Side-chain substitutions in a minibinder against the Escherichia coli HI1506-related protein

The binder covers a surface of the E. coli HI1506-related protein where an arginine-rich stretch of strand and loop lies beside a short helix and the loop that follows it. Charged groups, exposed backbone and nonpolar side chains all lie within reach.

Target sequence: MEKVIEITARREGFRRCGVAHSATTKGWPADAFTPEQLAVLKADPMLIMVERDKASGQNDAARGDELAAQLNAERQKDSELTAQLEEER

Starting binder, 89 residues: SKYIEEAASIFEAAANEVEKAPENASSEYLLGIIDEAVTKAILVFIKAGGRKGARRLMRKLADVDYGGHVSKKEAIRMLRKHMEIVENQ

Predicted structure:
């Protein structure tokens, strides 16, 4: 059973963990990053990371891109609100 | 605080590593040193239980422009800027 990590960056070319990430969703093998790198990528508000099975994504590639974009927008709004509150304190 | 000082020392060590790099070091090599330092520094904040602080740091570091290529001088400047950002947390 193969796992794929999908990463979408808020900004094209945003660099984290040795990679210039794309604003278009890109799939990575599950072992592309070390556990420490994954922790950083998962926590970063500039990135949307989704783990999924390779087989389940074949029929829904366009659907997957839409969901990733939607999740990215929601995470961006949440992060901006949090950062604004922290900056005002 | 202890974790802020630890993260700042990570960036200082990375700047020293860049200074020792060969004159013909590629931008990819230099950006790799920066990316690893950023990863380590963010993990220090995450480990300290400062999840709010880690996300705030990630956002501030995202504002540092890496560009698509970097000289040794630029890499050191970026690492010093990252160190300043961490020290002001």
């Amino acid at each position: 059973m193969e796992k794929v990590i999908e990463i979408t960056a808020r900004r094209e070319g945003f660099r984290r963990c040795g990679v210039a990430h794309s604003a278009t969703t890109k799939g990575w093998p599950a072992d592309a990053f070390t556990p420490e790198q994954l922790a950083v990528l998962k926590a970063d508000p500039m990135l949307i990371m989704v783990e999924r099975d390779k087989a389940s994504g074949q029929n829904d590639a366009a659907r997957g891109d839409e969901l990733a974009a939607q999740l990215n927008a929601e995470r961006q709004k949440d992060s901006e609100l949090t950062a604004q509150l922290e900056e005002e304190r | 605080s202890k974790y802020i000082e630890e993260a700042a020392s990570i960036f200082e060590a990375a700047a020293n590593e860049v200074e020792k790099a060969p004159e013909n070091a590629s931008s990819e090599y230099l950006l790799g040193i920066i990316d690893e330092a950023v990863t380590k520094a963010i993990l220090v904040f995450i480990k300290a239980g400062g999840r709010k602080g880690a996300r705030r740091l990630m956002r501030k570091l995202a504002d540092v422009d890496y560009g698509g290529h970097v000289s040794k001088k630029e890499a050191i400047r970026m690492l010093r800027k990252h160190m300043e950002i961490v020290e002001n947390q």

Every structure here is computed, and every verdict on binding is a prediction drawn from the modelled interface, with nothing measured. Each step makes one substitution in the template, meaning the best design so far.

1. V64I enlarges a binder loop residue that has no lasting contact with the target. Adding it should make binding essentially no different. The isoleucine only grazes target R11, probably too lightly to matter, and the starting design remains the template.

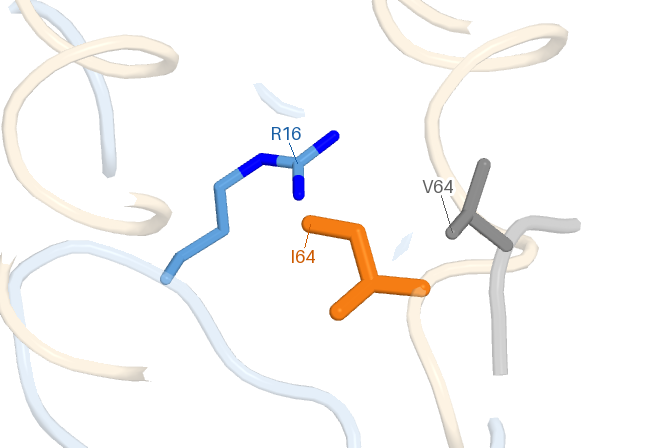
V64I near target R16, with the old side chain in gray, the new one in orange and the target in blue. Dashes in these pictures mark polar contacts in a single prediction; the discussion ignores those that don't recur across predictions.

2. R51E reverses a charge on binder helix 3, where the arginine makes no consistent target contact. If it were made, binding would probably be greatly improved, and the variant becomes the template. The glutamate has no regular partner on the target either, so contacts do not explain the gain. One possibility is that it eases repulsion among the many basic residues of its own helix.

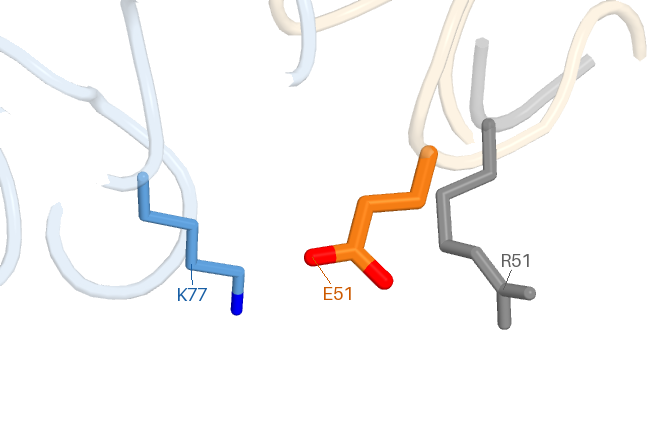
R51E, shown with target K77.

3. M58A trims a helix 3 residue that rests against target A43, D44 and P45 and hydrogen-bonds through its backbone to target R16. It leaves the predicted hold on the target tighter than the template's and is carried forward. Alanine keeps the backbone bond and the D44 contact, while binder I46 now meets target A39 and A43, and binder R55 settles against A43. The smaller side chain seems to let its neighbours sit closer.

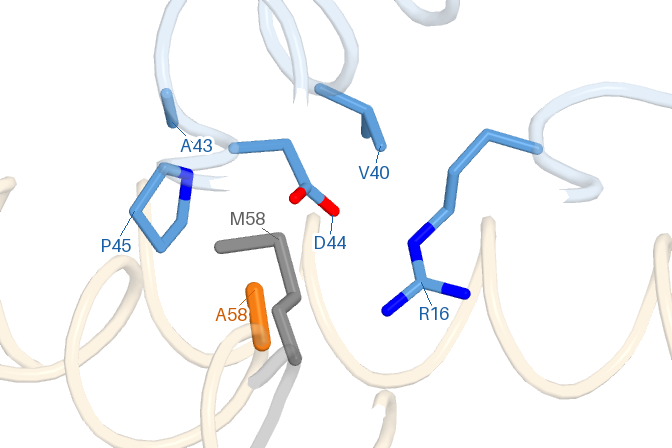
M58A among target R16, V40, A43, D44 and P45.

4. V86A shortens a residue on binder helix 4 that does not engage the target. It is expected to lower affinity sharply and is set aside. The alanine is also out of contact, yet binder L43, R59 and Y66 lose touch with target V40, M46 and R15, respectively. The valine may support the fold that positions them.

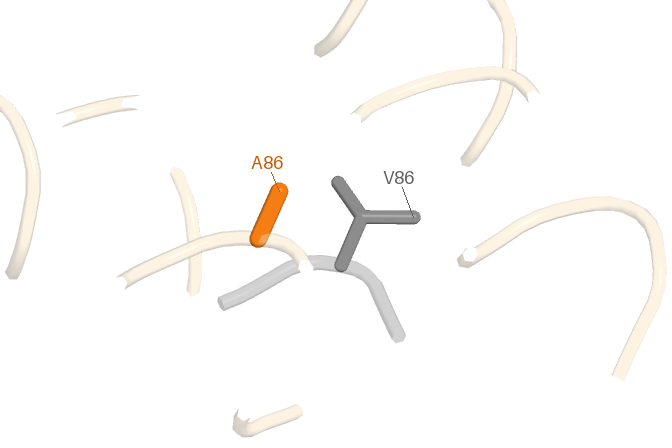
V86A, with no target residue close enough to draw.

5. R55K replaces a helix 3 arginine that lies against target A43 and P45 and hydrogen-bonds to the A43 backbone. In the model, the variant looks like a worse binder than the template, so arginine stays. Lysine touches only A43, without the hydrogen bond, and binder R59 parts from target M46. Since the charge is unchanged, the reach and shape of arginine's guanidinium group are probably what count.

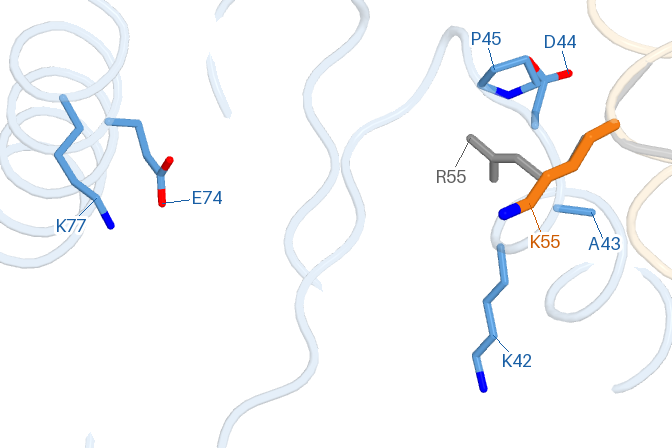
R55K beside target K42, A43, D44 and P45.

6. M78I puts a branched side chain on binder helix 4, where the methionine has no stable target contact. Its predicted consequence is strengthened binding, and it joins the template. Isoleucine does not engage the target, and binder I46, R59 and Y66 even lose contact with target A43, M46 and R15, respectively. The contacts offer no explanation, though better packing within the binder might.

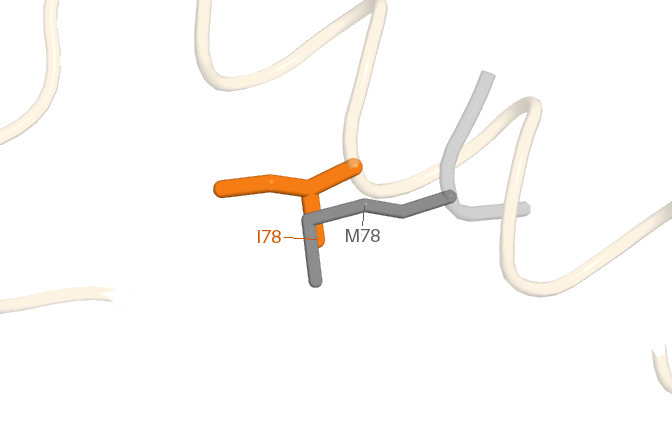
M78I, with no target residue near enough to appear.

7. V38Q makes a polar residue of the helix 2 valine that leans on target R16. Adding it should make binding much weaker, and it is not kept. Glutamine hydrogen-bonds to R16, while binder D35 trades its packing on target G18 for contact with R16 and hydrogen bonds to the target backbone at C17 and G18. Polar groups must shed water to pair up, and these bonds may not repay that cost and the loss of valine's nonpolar contact.

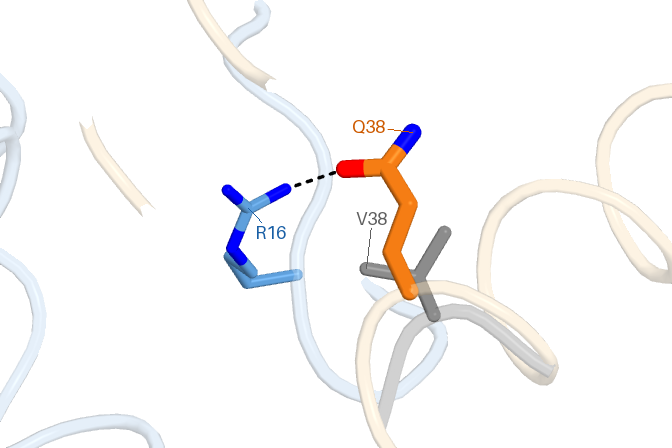
V38Q next to target R16.

8. K52T removes a helix 3 lysine that just brushes target Q84. If it were made, binding would probably be about the same, so the template stands. Threonine finds no regular partner, although binder K60 gains a salt bridge to target E88. This position appears to contribute little.

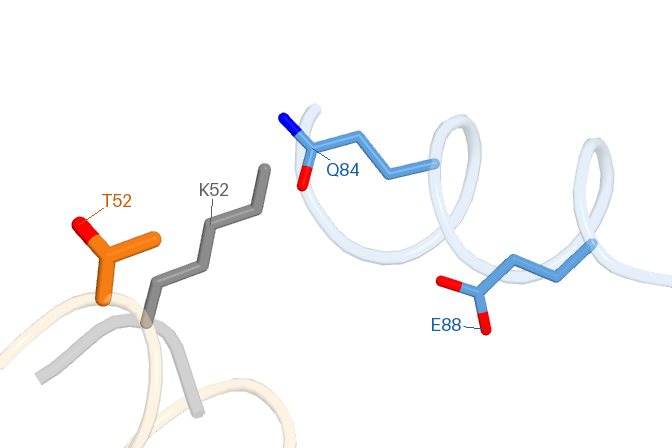
K52T with target Q84 and E88.

9. A58R puts a long, charged side chain in place of the binder alanine that touches target D44 and bonds through its backbone to target R16. It leaves the predicted hold far looser, and alanine is retained. The model finds no reliable placement for the binder, so new contacts cannot be read. Crowding is a plausible cause, perhaps compounded by repulsion from R16.

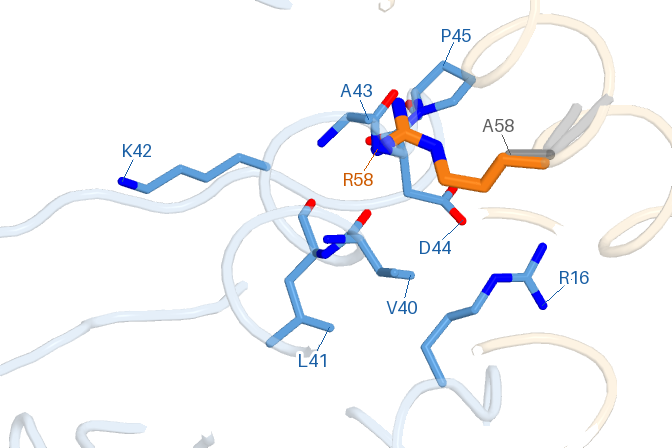
A58R laid onto the template's pose, among target R16, V40, A43, D44 and P45.

10. I46E brings a charge to binder helix 2, where isoleucine covers target A39 and V40. It is expected to lower affinity greatly and is dropped. Glutamate makes no lasting contact, and the binder shifts: its I42 leaves target R16, and its K47 and R56 lose their salt bridges to target E36 and E88, respectively. A carboxylate is likely a poor match for this nonpolar patch.

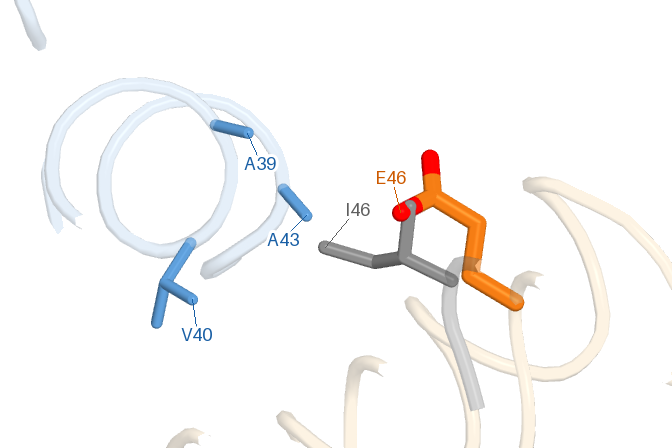
I46E facing target A39, V40 and A43.

11. A62E lengthens and charges a helix 3 alanine that nestles against target F14 and M46, with a backbone hydrogen bond to target R11. The modelled variant looks like a far worse binder than the template and is not adopted. Glutamate retains only the M46 contact. Binder D35 also rearranges, bonding to the target backbone but losing its salt bridge to target R15. The site seems to accommodate a larger, charged group poorly.

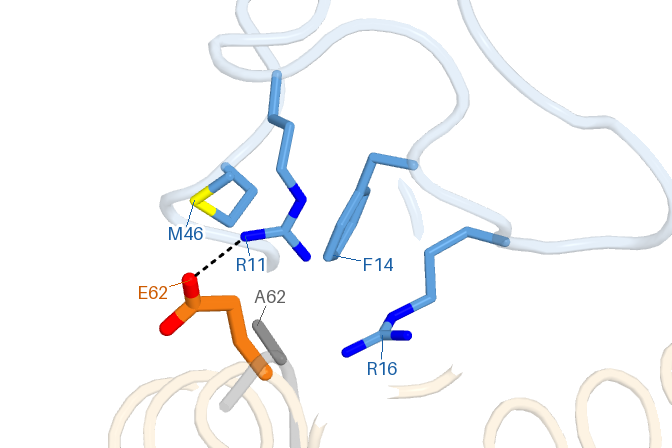
A62E amid target R11, F14, R16 and M46.

12. A62D places a shorter acid at the same binder alanine, next to target F14, M46 and R11. The predicted consequence is greatly weakened binding, so the template is unchanged. Aspartate touches F14 and M46 and forms a salt bridge to target R16, but it lacks the R11 bond and lies near the like charge of target D44. Repulsion and the cost of burying a polar group probably outweigh the new bridge.

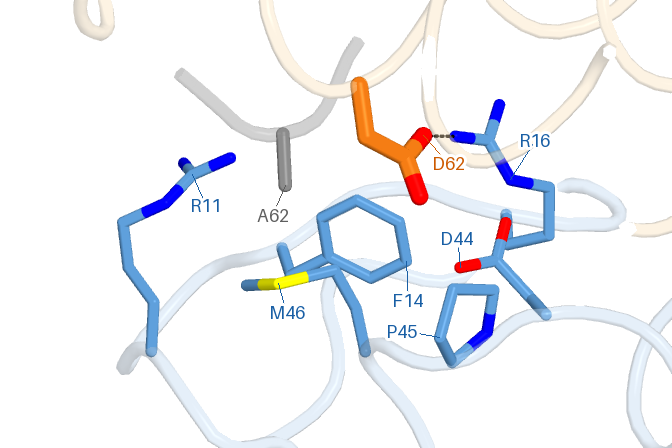
A62D with target R11, F14, R16, D44, P45 and M46.

13. A58W sets a large aromatic ring where the binder's alanine meets target D44 and R16. Adding it should make binding far weaker, and it is discarded. No dependable bound arrangement emerges. Tryptophan is uncharged, so bulk is the simplest explanation it shares with arginine, with the flexible methionine a milder case.

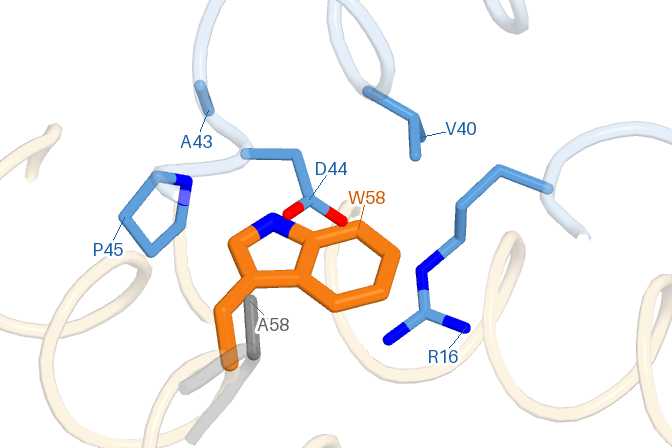
A58W near target R16, V40, A43, D44 and P45.

14. A62Q swaps in a neutral amide for the binder alanine that contacts target F14, M46 and R11. If it were made, binding would probably be severely compromised, so alanine stays. Glutamine preserves those contacts, but binder R56 loses its packing on target L85, as it does with both acids, and its salt bridge to target E88. Charge alone therefore cannot explain this position, and added size or polarity is the likelier common cause.

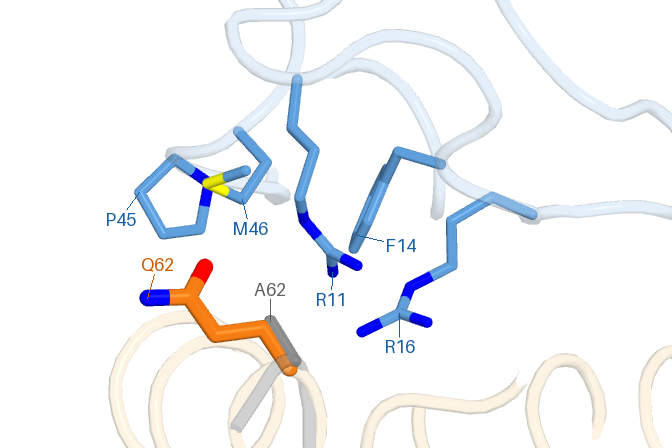
A62Q surrounded by target R11, F14, R16, P45 and M46.

15. L43F enlarges a helix 2 leucine that lies on target E36 and V40. It leaves the predicted hold about as it was and is not carried forward. Phenylalanine touches target E36 and A39, and binder T39 reaches target Q37, while binder K47 loses its salt bridge to E36. The gains and losses appear to cancel.

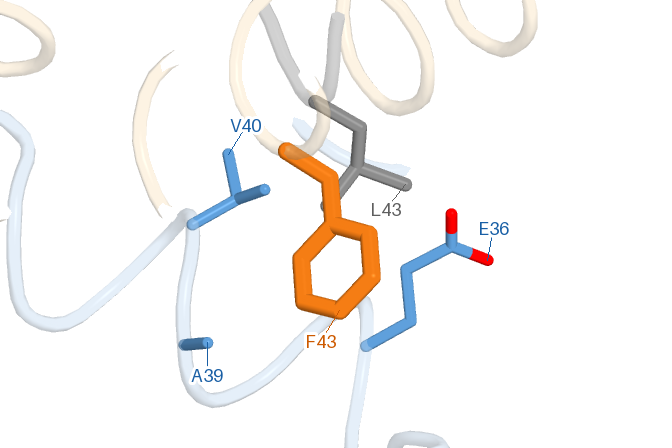
L43F against target E36, A39 and V40.

16. D35W replaces a helix 2 aspartate that sits against target R15 and G18 and forms a salt bridge with R15. It is expected to lower affinity steeply, and aspartate is kept. The complex cannot be modelled with confidence. Losing the charge pair, forcing a ring against the target loop, or both could be responsible.

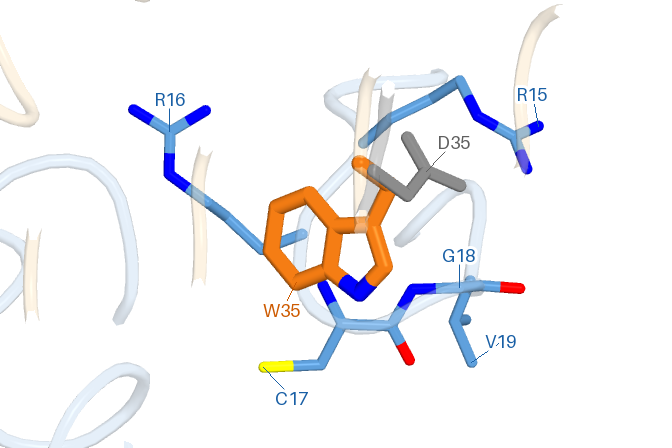
D35W laid onto the template's pose, beside target R15, R16, C17, G18 and V19.

The best design of the series carries R51E/M58A/M78I. Its interface is modelled with confidence, and it is predicted to bind far better than the start.

Final binder: SKYIEEAASIFEAAANEVEKAPENASSEYLLGIIDEAVTKAILVFIKAGGEKGARRLARKLADVDYGGHVSKKEAIRILRKHMEIVENQ

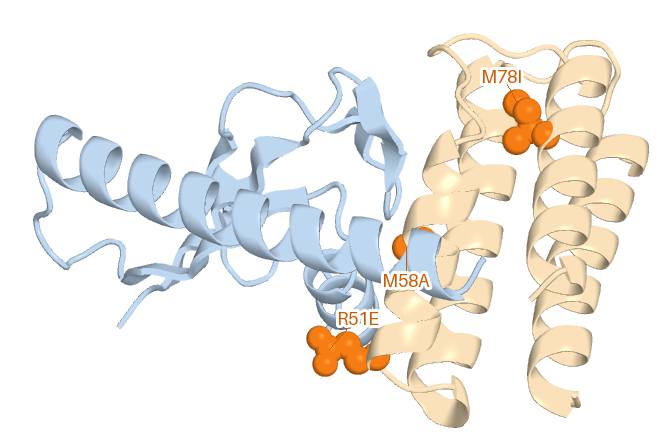
The final complex, with the target in pale blue, the binder in pale orange and the side chains of R51E/M58A/M78I as orange spheres.

Against this target, the predictions favor an interface carried by binder helices 2 and 3. On helix 2, they favor an acid at position 35 to pair with target R15, and nonpolar side chains at 38, against target R16, and at 46, over target A39 and V40. Position 43 takes leucine or phenylalanine about equally well. On helix 3, they favor arginine at 55 to bond to the target A43 backbone, and alanine at 58 and 62, where the binder's own backbone bonds to target R16 and R11. Away from direct contact, they prefer glutamate at binder position 51, isoleucine at 78 and valine at 86.

The changes to avoid in the binder are bulk at 35 or 58, larger polar side chains at 38 or 62, and an acid at 46. A new hydrogen bond or salt bridge does not appear to compensate for disturbing a close nonpolar fit on this surface.